A phenylalanine on one strand of the target, with prolines and aliphatic side chains close by, marks the site we are looking at. The target is a DUF559 domain-containing protein from a Candidatus Bathyarchaeota archaeon, possibly just one domain of it, and the binder is a helical miniprotein of 86 residues. All structures and binding effects here come from prediction, not from laboratory tests.

Target: MDSTYDDMTNSERKVASYLDELSLRYVFQAPIFLLDLVDRPRIWTPDFYIPRLGVYIEVCGSEDFGERGYKFRDKVYRKNEIPIVFVHTYKDSKDWKSWLRNRIIGIHHKRESDLRKLFKVDQEHHRYADSNDDF

Starting binder: SEREQIVEKVMEIFIEIVKAVKAGDEKGVIKALKKLKKLREKLKKKYGDSDDDYIEAIIDRITQLLLKYIKKYNSKELLKYLKESQ

Predicted structure:
């Protein structure tokens, strides 16, 4: 059980520790299936997934991964409408913690709104079908 | 390697879903969703609570992405078709 924490980089441990402070259960290195920019199926492995909130986190531990690398990933995530947060832990730690918390809250509220819309459409479709009885 | 085997099986289903969605093959989408449901049940029995969040993350995300792609490519037409077939 504790071996997952041992597999983390220092930057990932900082984020995991903060998620623990927030009492947010997470999955480390949860694979995600997506279509790349040319619609080819791929499997990527963001650093964290928070099941309760439906939010993914990519930890950006240093500038050395390059602006291009994360911008490319962000473009693919946006194409797939994947709710993800890029956390830059190499910056002031107080700034990234507050920023991450606020970003997660924003994504959670958007996800709840989107799910409410989906449930409302599904309920209206079911009620329409039931009341007609000809389906 | 157990996790890699799970990921490979889900990837095969994901590819099947994407292919069916692009072809407008509703039967193919439904078939793939049934495979995913069956796989989910097998994995929950085999692994129980030990990897539950990991397995759920993989499968729930595939389901959400599938619904999105059905909406994007075919769900408006499917909904319209169902209403018009009245």
């Amino acid at each position: 059980m504790d071996s997952t924490y041992d597999d983390m980089t220092n930057s990932e441990r900082k984020v995991a520790s903060y998620l623990d402070e927030l009492s947010l259960r997470y999955v480390f290195q949860a694979p995600i299936f997506l279509l790349d920019l040319v619609d080819r199926p791929r499997i990527w492995t963001p650093d964290f997934y928070i099941p309760r909130l439906g939010v993914y986190i990519e930890v950006c531990g240093s500038e050395d991964f390059g602006e291009r690398g994360y911008k490319f990933r962000d473009k693919v995530y946006r194409k797939n409408e994947i709710p993800i947060v890029f956390v830059h832990t190499y910056k002031d730690s107080k700034d990234w913690k507050s920023w991450l918390r606020n970003r997660i809250i924003g994504i959670h509220h958007k996800r709840e709104s989107d799910l409410r819309k989906l449930f409302k459409v599904d309920q209206e479709h079911h009620r329409y079908a039931d009341s007609n009885d000809d389906f | 390697s157990e996790r890699e085997q799970i990921v490979e099986k889900v990837m095969e289903i994901f590819i099947e879903i994407v292919k069916a969605v692009k072809a407008g093959d509703e039967k193919g989408v439904i078939k793939a969703l049934k495979k995913l449901k069956k796989l989910r049940e097998k994995l929950k029995k085999k692994y129980g609570d030990s990897d539950d969040d990991y397995i759920e993350a993989i499968i729930d995300r595939i389901t959400q992405l599938l619904l999105k792609y059905i909406k994007k490519y075919n769900s408006k037409e499917l909904l319209k078709y169902l209403k018009e077939s009245q």

The binder's first helix lies against the target's F33, L34, L35 and P41 to I43. Its third helix crosses the neighbouring surface, including R25, P31 and Y49. Each mutant is made from the best design so far and compared with it.

We begin with S85→A in the binder's fourth helix, where the serine has no steady target contact. Predicted engagement of the target wanes. The alanine has no steady contact either, and the binder's distant K22 loses its hydrogen bond to the target's D39 backbone. Nothing local explains the result, and serine stays.

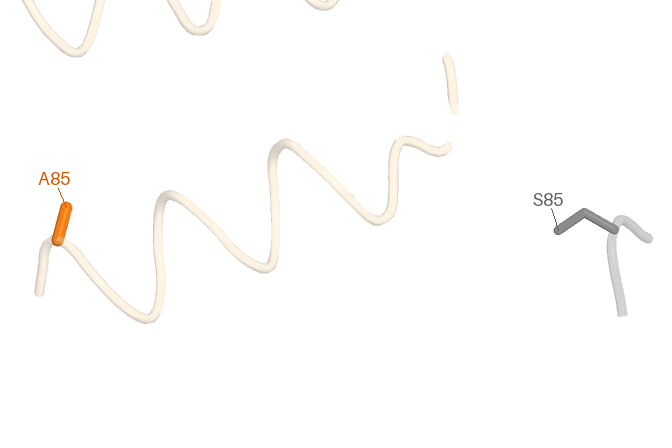
S85→A, with no target residue near enough to draw; close-ups show the old side chain in gray, the new in orange and target residues in blue. Here and below, any dashes link polar atoms that lie close in one sampled model; the discussion ignores those that don't recur across predictions.

Y54→M replaces a third-helix tyrosine that rests on the target's V27 and P31. As a result, predicted affinity is lost. Methionine keeps P31 but lets go of V27, and the binder's I58 also slips off P31. A broad ring probably covers this patch better than a flexible chain.

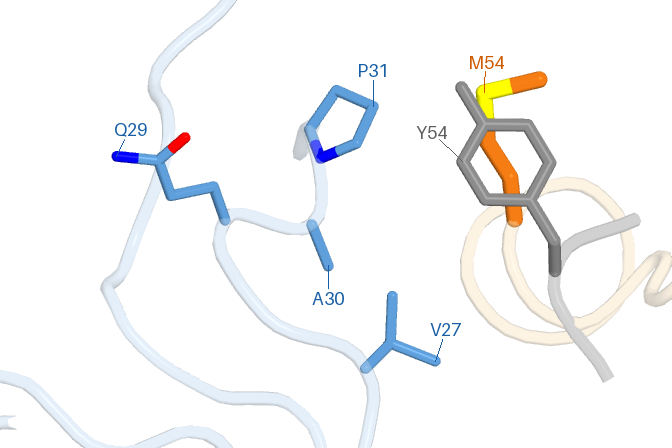
Y54→M beside the target's V27, Q29, A30 and P31.

One turn along, I58→T changes a residue lying against the target's P31 and F33. We'd expect this variant to bind far more weakly. It cannot be placed on the target with confidence, so I can only infer that a smaller, polar side chain suits this greasy spot poorly.

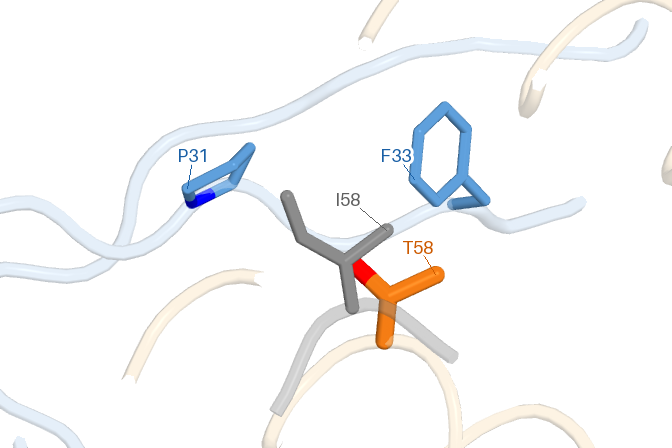
I58→T with the target's P31 and F33.

In the first helix, M11→F alters a methionine that touches the target's F33, P41, R42 and I43. Modelled engagement intensifies, and this becomes the best design so far. Phenylalanine meets the same residues, although the binder's I58 leaves P31. The larger, stiffer ring may simply fill the space more snugly.

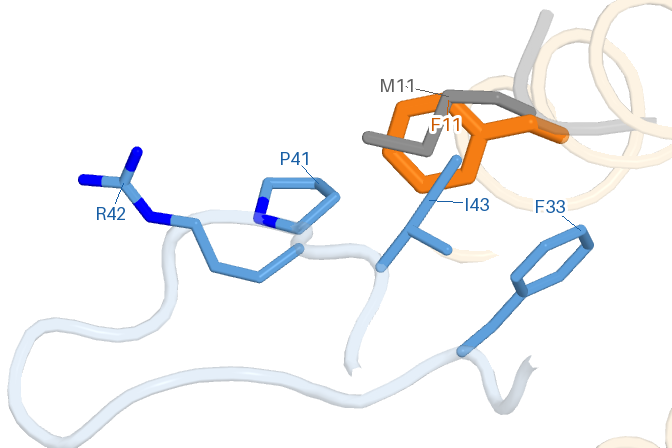
M11→F among the target's F33, P41, R42 and I43.

With F11 in place, I58→T comes up again, the isoleucine now touching only the target's F33. The substitution costs predicted affinity, though less severely than before. Threonine still reaches F33, but the binder's R61 comes off the target's I32. Both backgrounds suggest a preference for the larger, fully nonpolar side chain, so isoleucine stays.

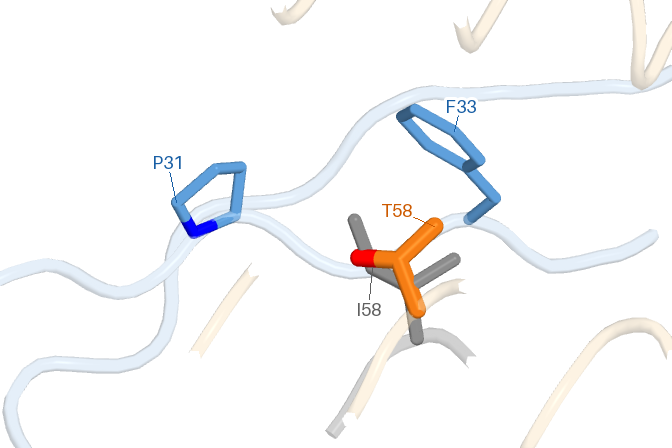
I58→T in the F11 background, with the target's P31 and F33.

R61→Q changes a third-helix arginine that lies against the target's I32, N80 and I82 and hydrogen-bonds to N80 and the F33 backbone. We'd expect stronger binding, and the substitution is carried forward. The binder shifts, with glutamine keeping the backbone bond, nestling against I32 and F33, and adding a bond to the target's Y56.

Along the same helix, E56 now pairs with the target's R25 and touches P51, while D60 gives up a salt bridge to the target's R111 and hydrogen-bonds to Y49. The binder's I58 also leaves F33. A shorter, neutral side chain seems to let the whole helix settle differently.

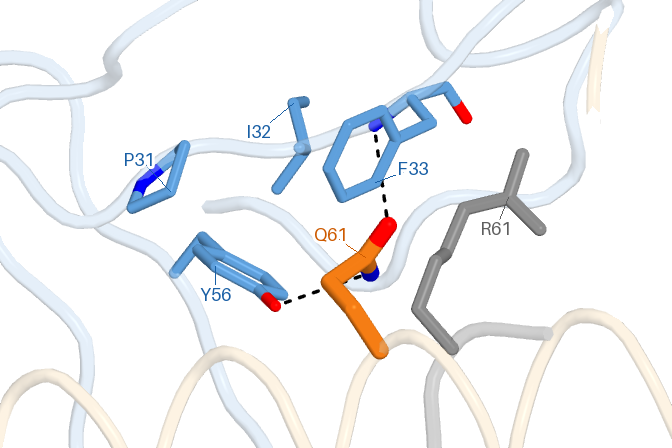
R61→Q with the target's P31, I32, F33 and Y56.

F11→L revisits the ring that sits among the target's F33, P41, R42 and I43. Predicted engagement persists essentially unchanged, so phenylalanine is retained. Leucine touches only I43, while the binder's V18 picks up P41. The contacts don't readily explain the tie, but an aromatic ring appears dispensable in this background.

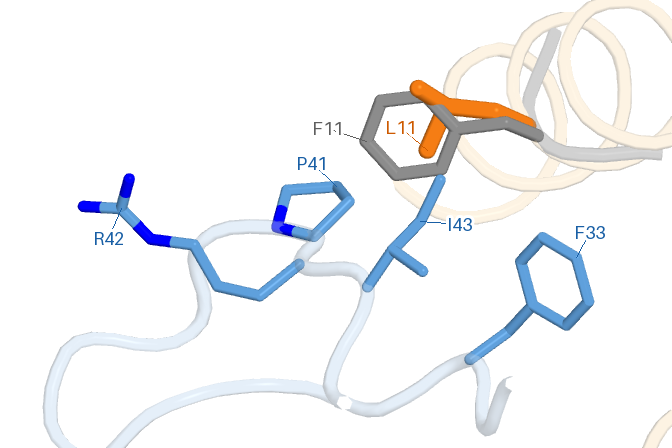
F11→L among the target's F33, P41, R42 and I43.

Q61→I removes the amide that hydrogen-bonds to the target's Y56 and F33 backbone. Computed affinity is neither gained nor lost, and glutamine stays. The binder shifts again, with isoleucine lying against the target's P31, F33 and Y49. Nonpolar packing may compensate for the hydrogen bonds, which hints that the earlier gain owed something to shedding arginine's length or charge.

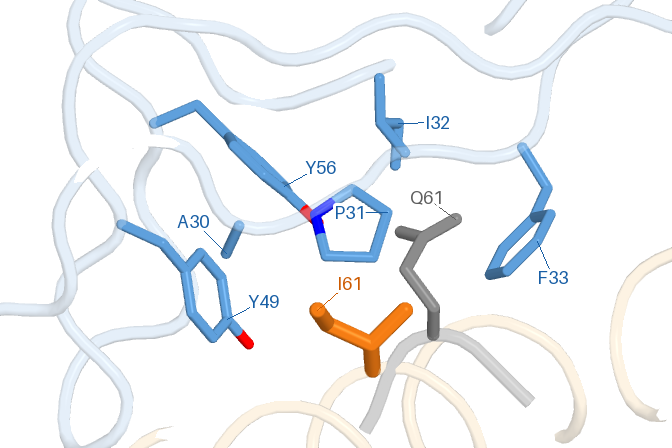
Q61→I with the target's A30 to F33, Y49 and Y56.

Next door, D60→P replaces the aspartate that leans on and hydrogen-bonds to the target's Y49. Here we'd expect far weaker binding. The binder moves, proline only grazes the target's Y56 and P83, and the binder's E56 loses R25 and P51. Proline lacks the amide hydrogen a helix needs, so distortion probably compounds the lost side-chain bond.

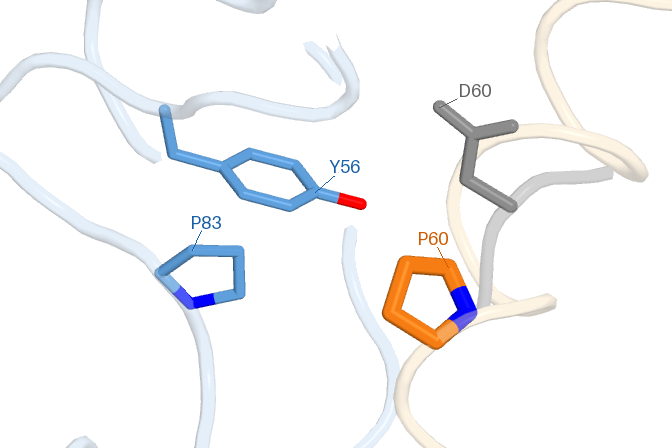
D60→P near the target's Y56 and P83.

L67→A trims a leucine farther along the third helix that touches the target's L118. Modelled engagement holds about level, and leucine is kept. Alanine only brushes L118, so this peripheral contact seems to contribute little.

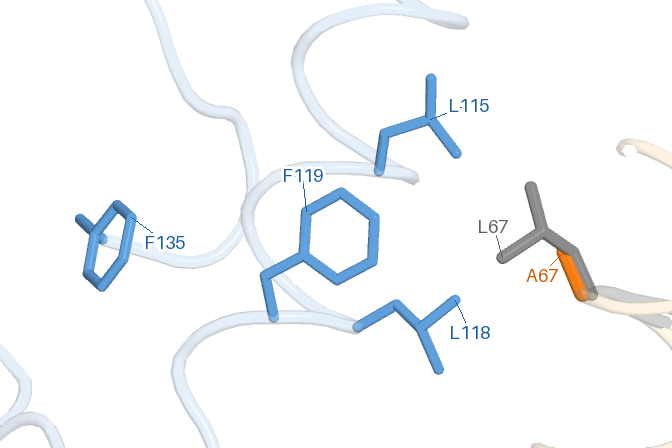
L67→A with the target's L115, L118, F119 and F135.

Q64→E puts a charge on a third-helix glutamine that makes only glancing contact with the target's R111. Predicted affinity is gained, making this the best design so far. Glutamate forms a salt bridge with R111, while the binder's L67 comes away from L118. The two side chains are almost the same shape, so the charge is the likely cause.

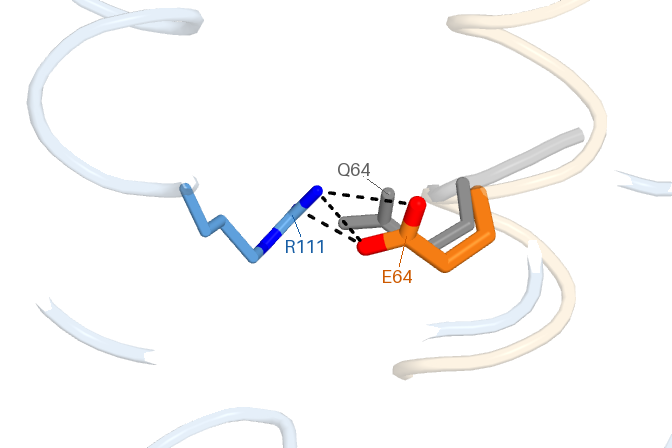
Q64→E facing the target's R111.

D60→V returns to the aspartate bonded to the target's Y49. We'd expect binding to be weaker than that of the best design so far. Valine still touches Y49 but cannot hydrogen-bond to it, and the binder's E56 again loses R25 and P51. Since both replacements share these losses, the aspartate plausibly holds this stretch of helix in register.

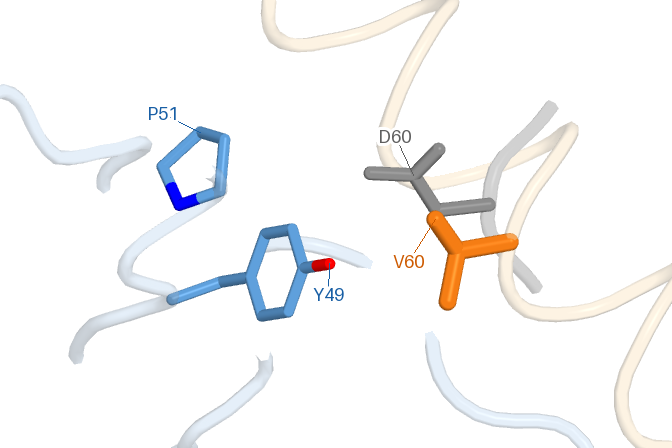
D60→V with the target's Y49 and P51.

A57→R enlarges a third-helix alanine tucked against the target's V27 and Y49. Predicted engagement falls away sharply. The binder is displaced, arginine lies against the target's Y49 and Y56, and the binder's D53 and E56 both lose their salt bridges to R25. There is probably no room for a long side chain where the helix approaches so closely.

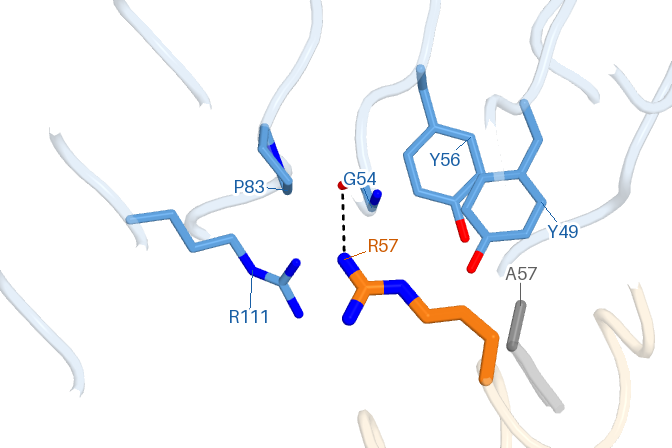
A57→R with the target's Y49, G54, Y56, P83 and R111.

K68→I changes a third-helix lysine that by now only skims the target's N80. Computed affinity is about the same, and lysine remains. Isoleucine finds no steady partner, consistent with a position at the fringe of the interface.

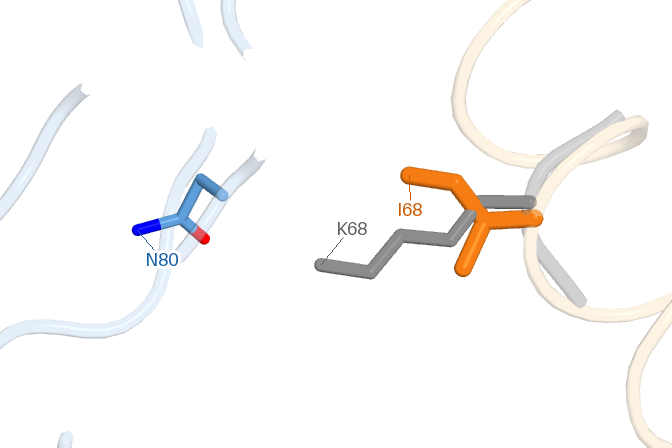
K68→I near the target's N80.

D53→E lengthens a third-helix acid that pairs with the target's R25 and touches V27. We'd expect binding on par with the best design so far, which keeps its aspartate. Glutamate preserves the salt bridge and rests on R25 in place of V27. The flexible arginine can apparently accommodate either length.

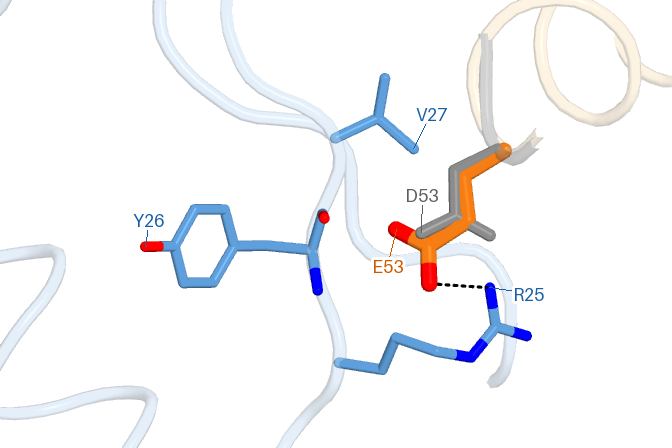
D53→E with the target's R25, Y26 and V27.

E64→I swaps the glutamate paired with the target's R111 for a branched hydrocarbon. Modelled engagement wanes steeply. Isoleucine touches the target's P83, but the salt bridge is gone and the binder's E56 loses R25 and P51. New nonpolar contacts from the binder's I58 and L67 do not make up for it. Together with the glutamine result, this suggests that the position favors a polar partner for R111, ideally an acidic one.

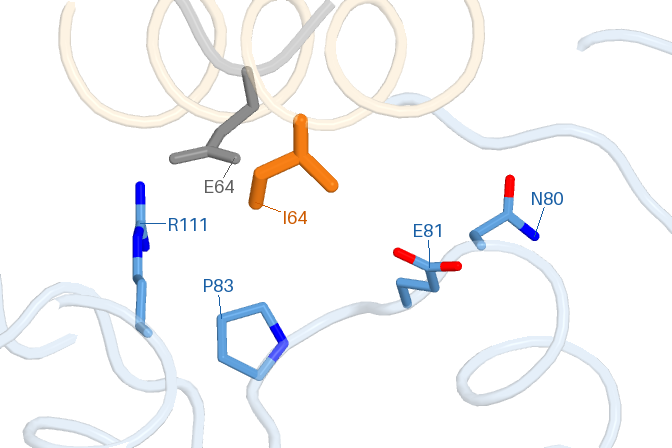
E64→I with the target's N80, E81, P83 and R111.

The best design overall is therefore M11→F/R61→Q/Q64→E. It is predicted to bind far better than the starting design, with a confidently modelled interface.

Final binder: SEREQIVEKVFEIFIEIVKAVKAGDEKGVIKALKKLKKLREKLKKKYGDSDDDYIEAIIDQITELLLKYIKKYNSKELLKYLKESQ

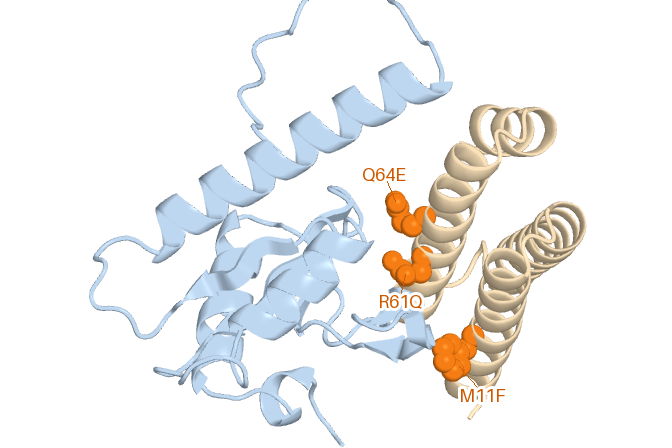
The final complex, with the target in pale blue, the binder in pale orange and the side chains that differ from the start as orange spheres.

What the predictions favor against this target is a nonpolar core flanked by acids. The target's F33 and the patch around P41 are covered by the binder's V7, V10, F11, F14, I15, V18 and L65, though of these only position 11 is varied. There phenylalanine beats methionine, and leucine does about as well as phenylalanine in a later background. On the third helix, the models prefer tyrosine at 54 against the target's P31, little alanine at 57, isoleucine at 58, and a medium-sized, uncharged residue at 61, either glutamine or isoleucine.

The acids each have a partner on the target: aspartate or glutamate at 53 and glutamate at 56 for R25, aspartate at 60 for the Y49 hydroxyl, and glutamate at 64 for R111. Positions 67 and 68 tolerate the changes tried, while S85 seems best left alone for reasons the contacts don't reveal. The predictions argue against proline in the middle of the third helix, arginine at 57 or 61, threonine at 58, and trading the acids at 60 or 64 for hydrocarbon side chains.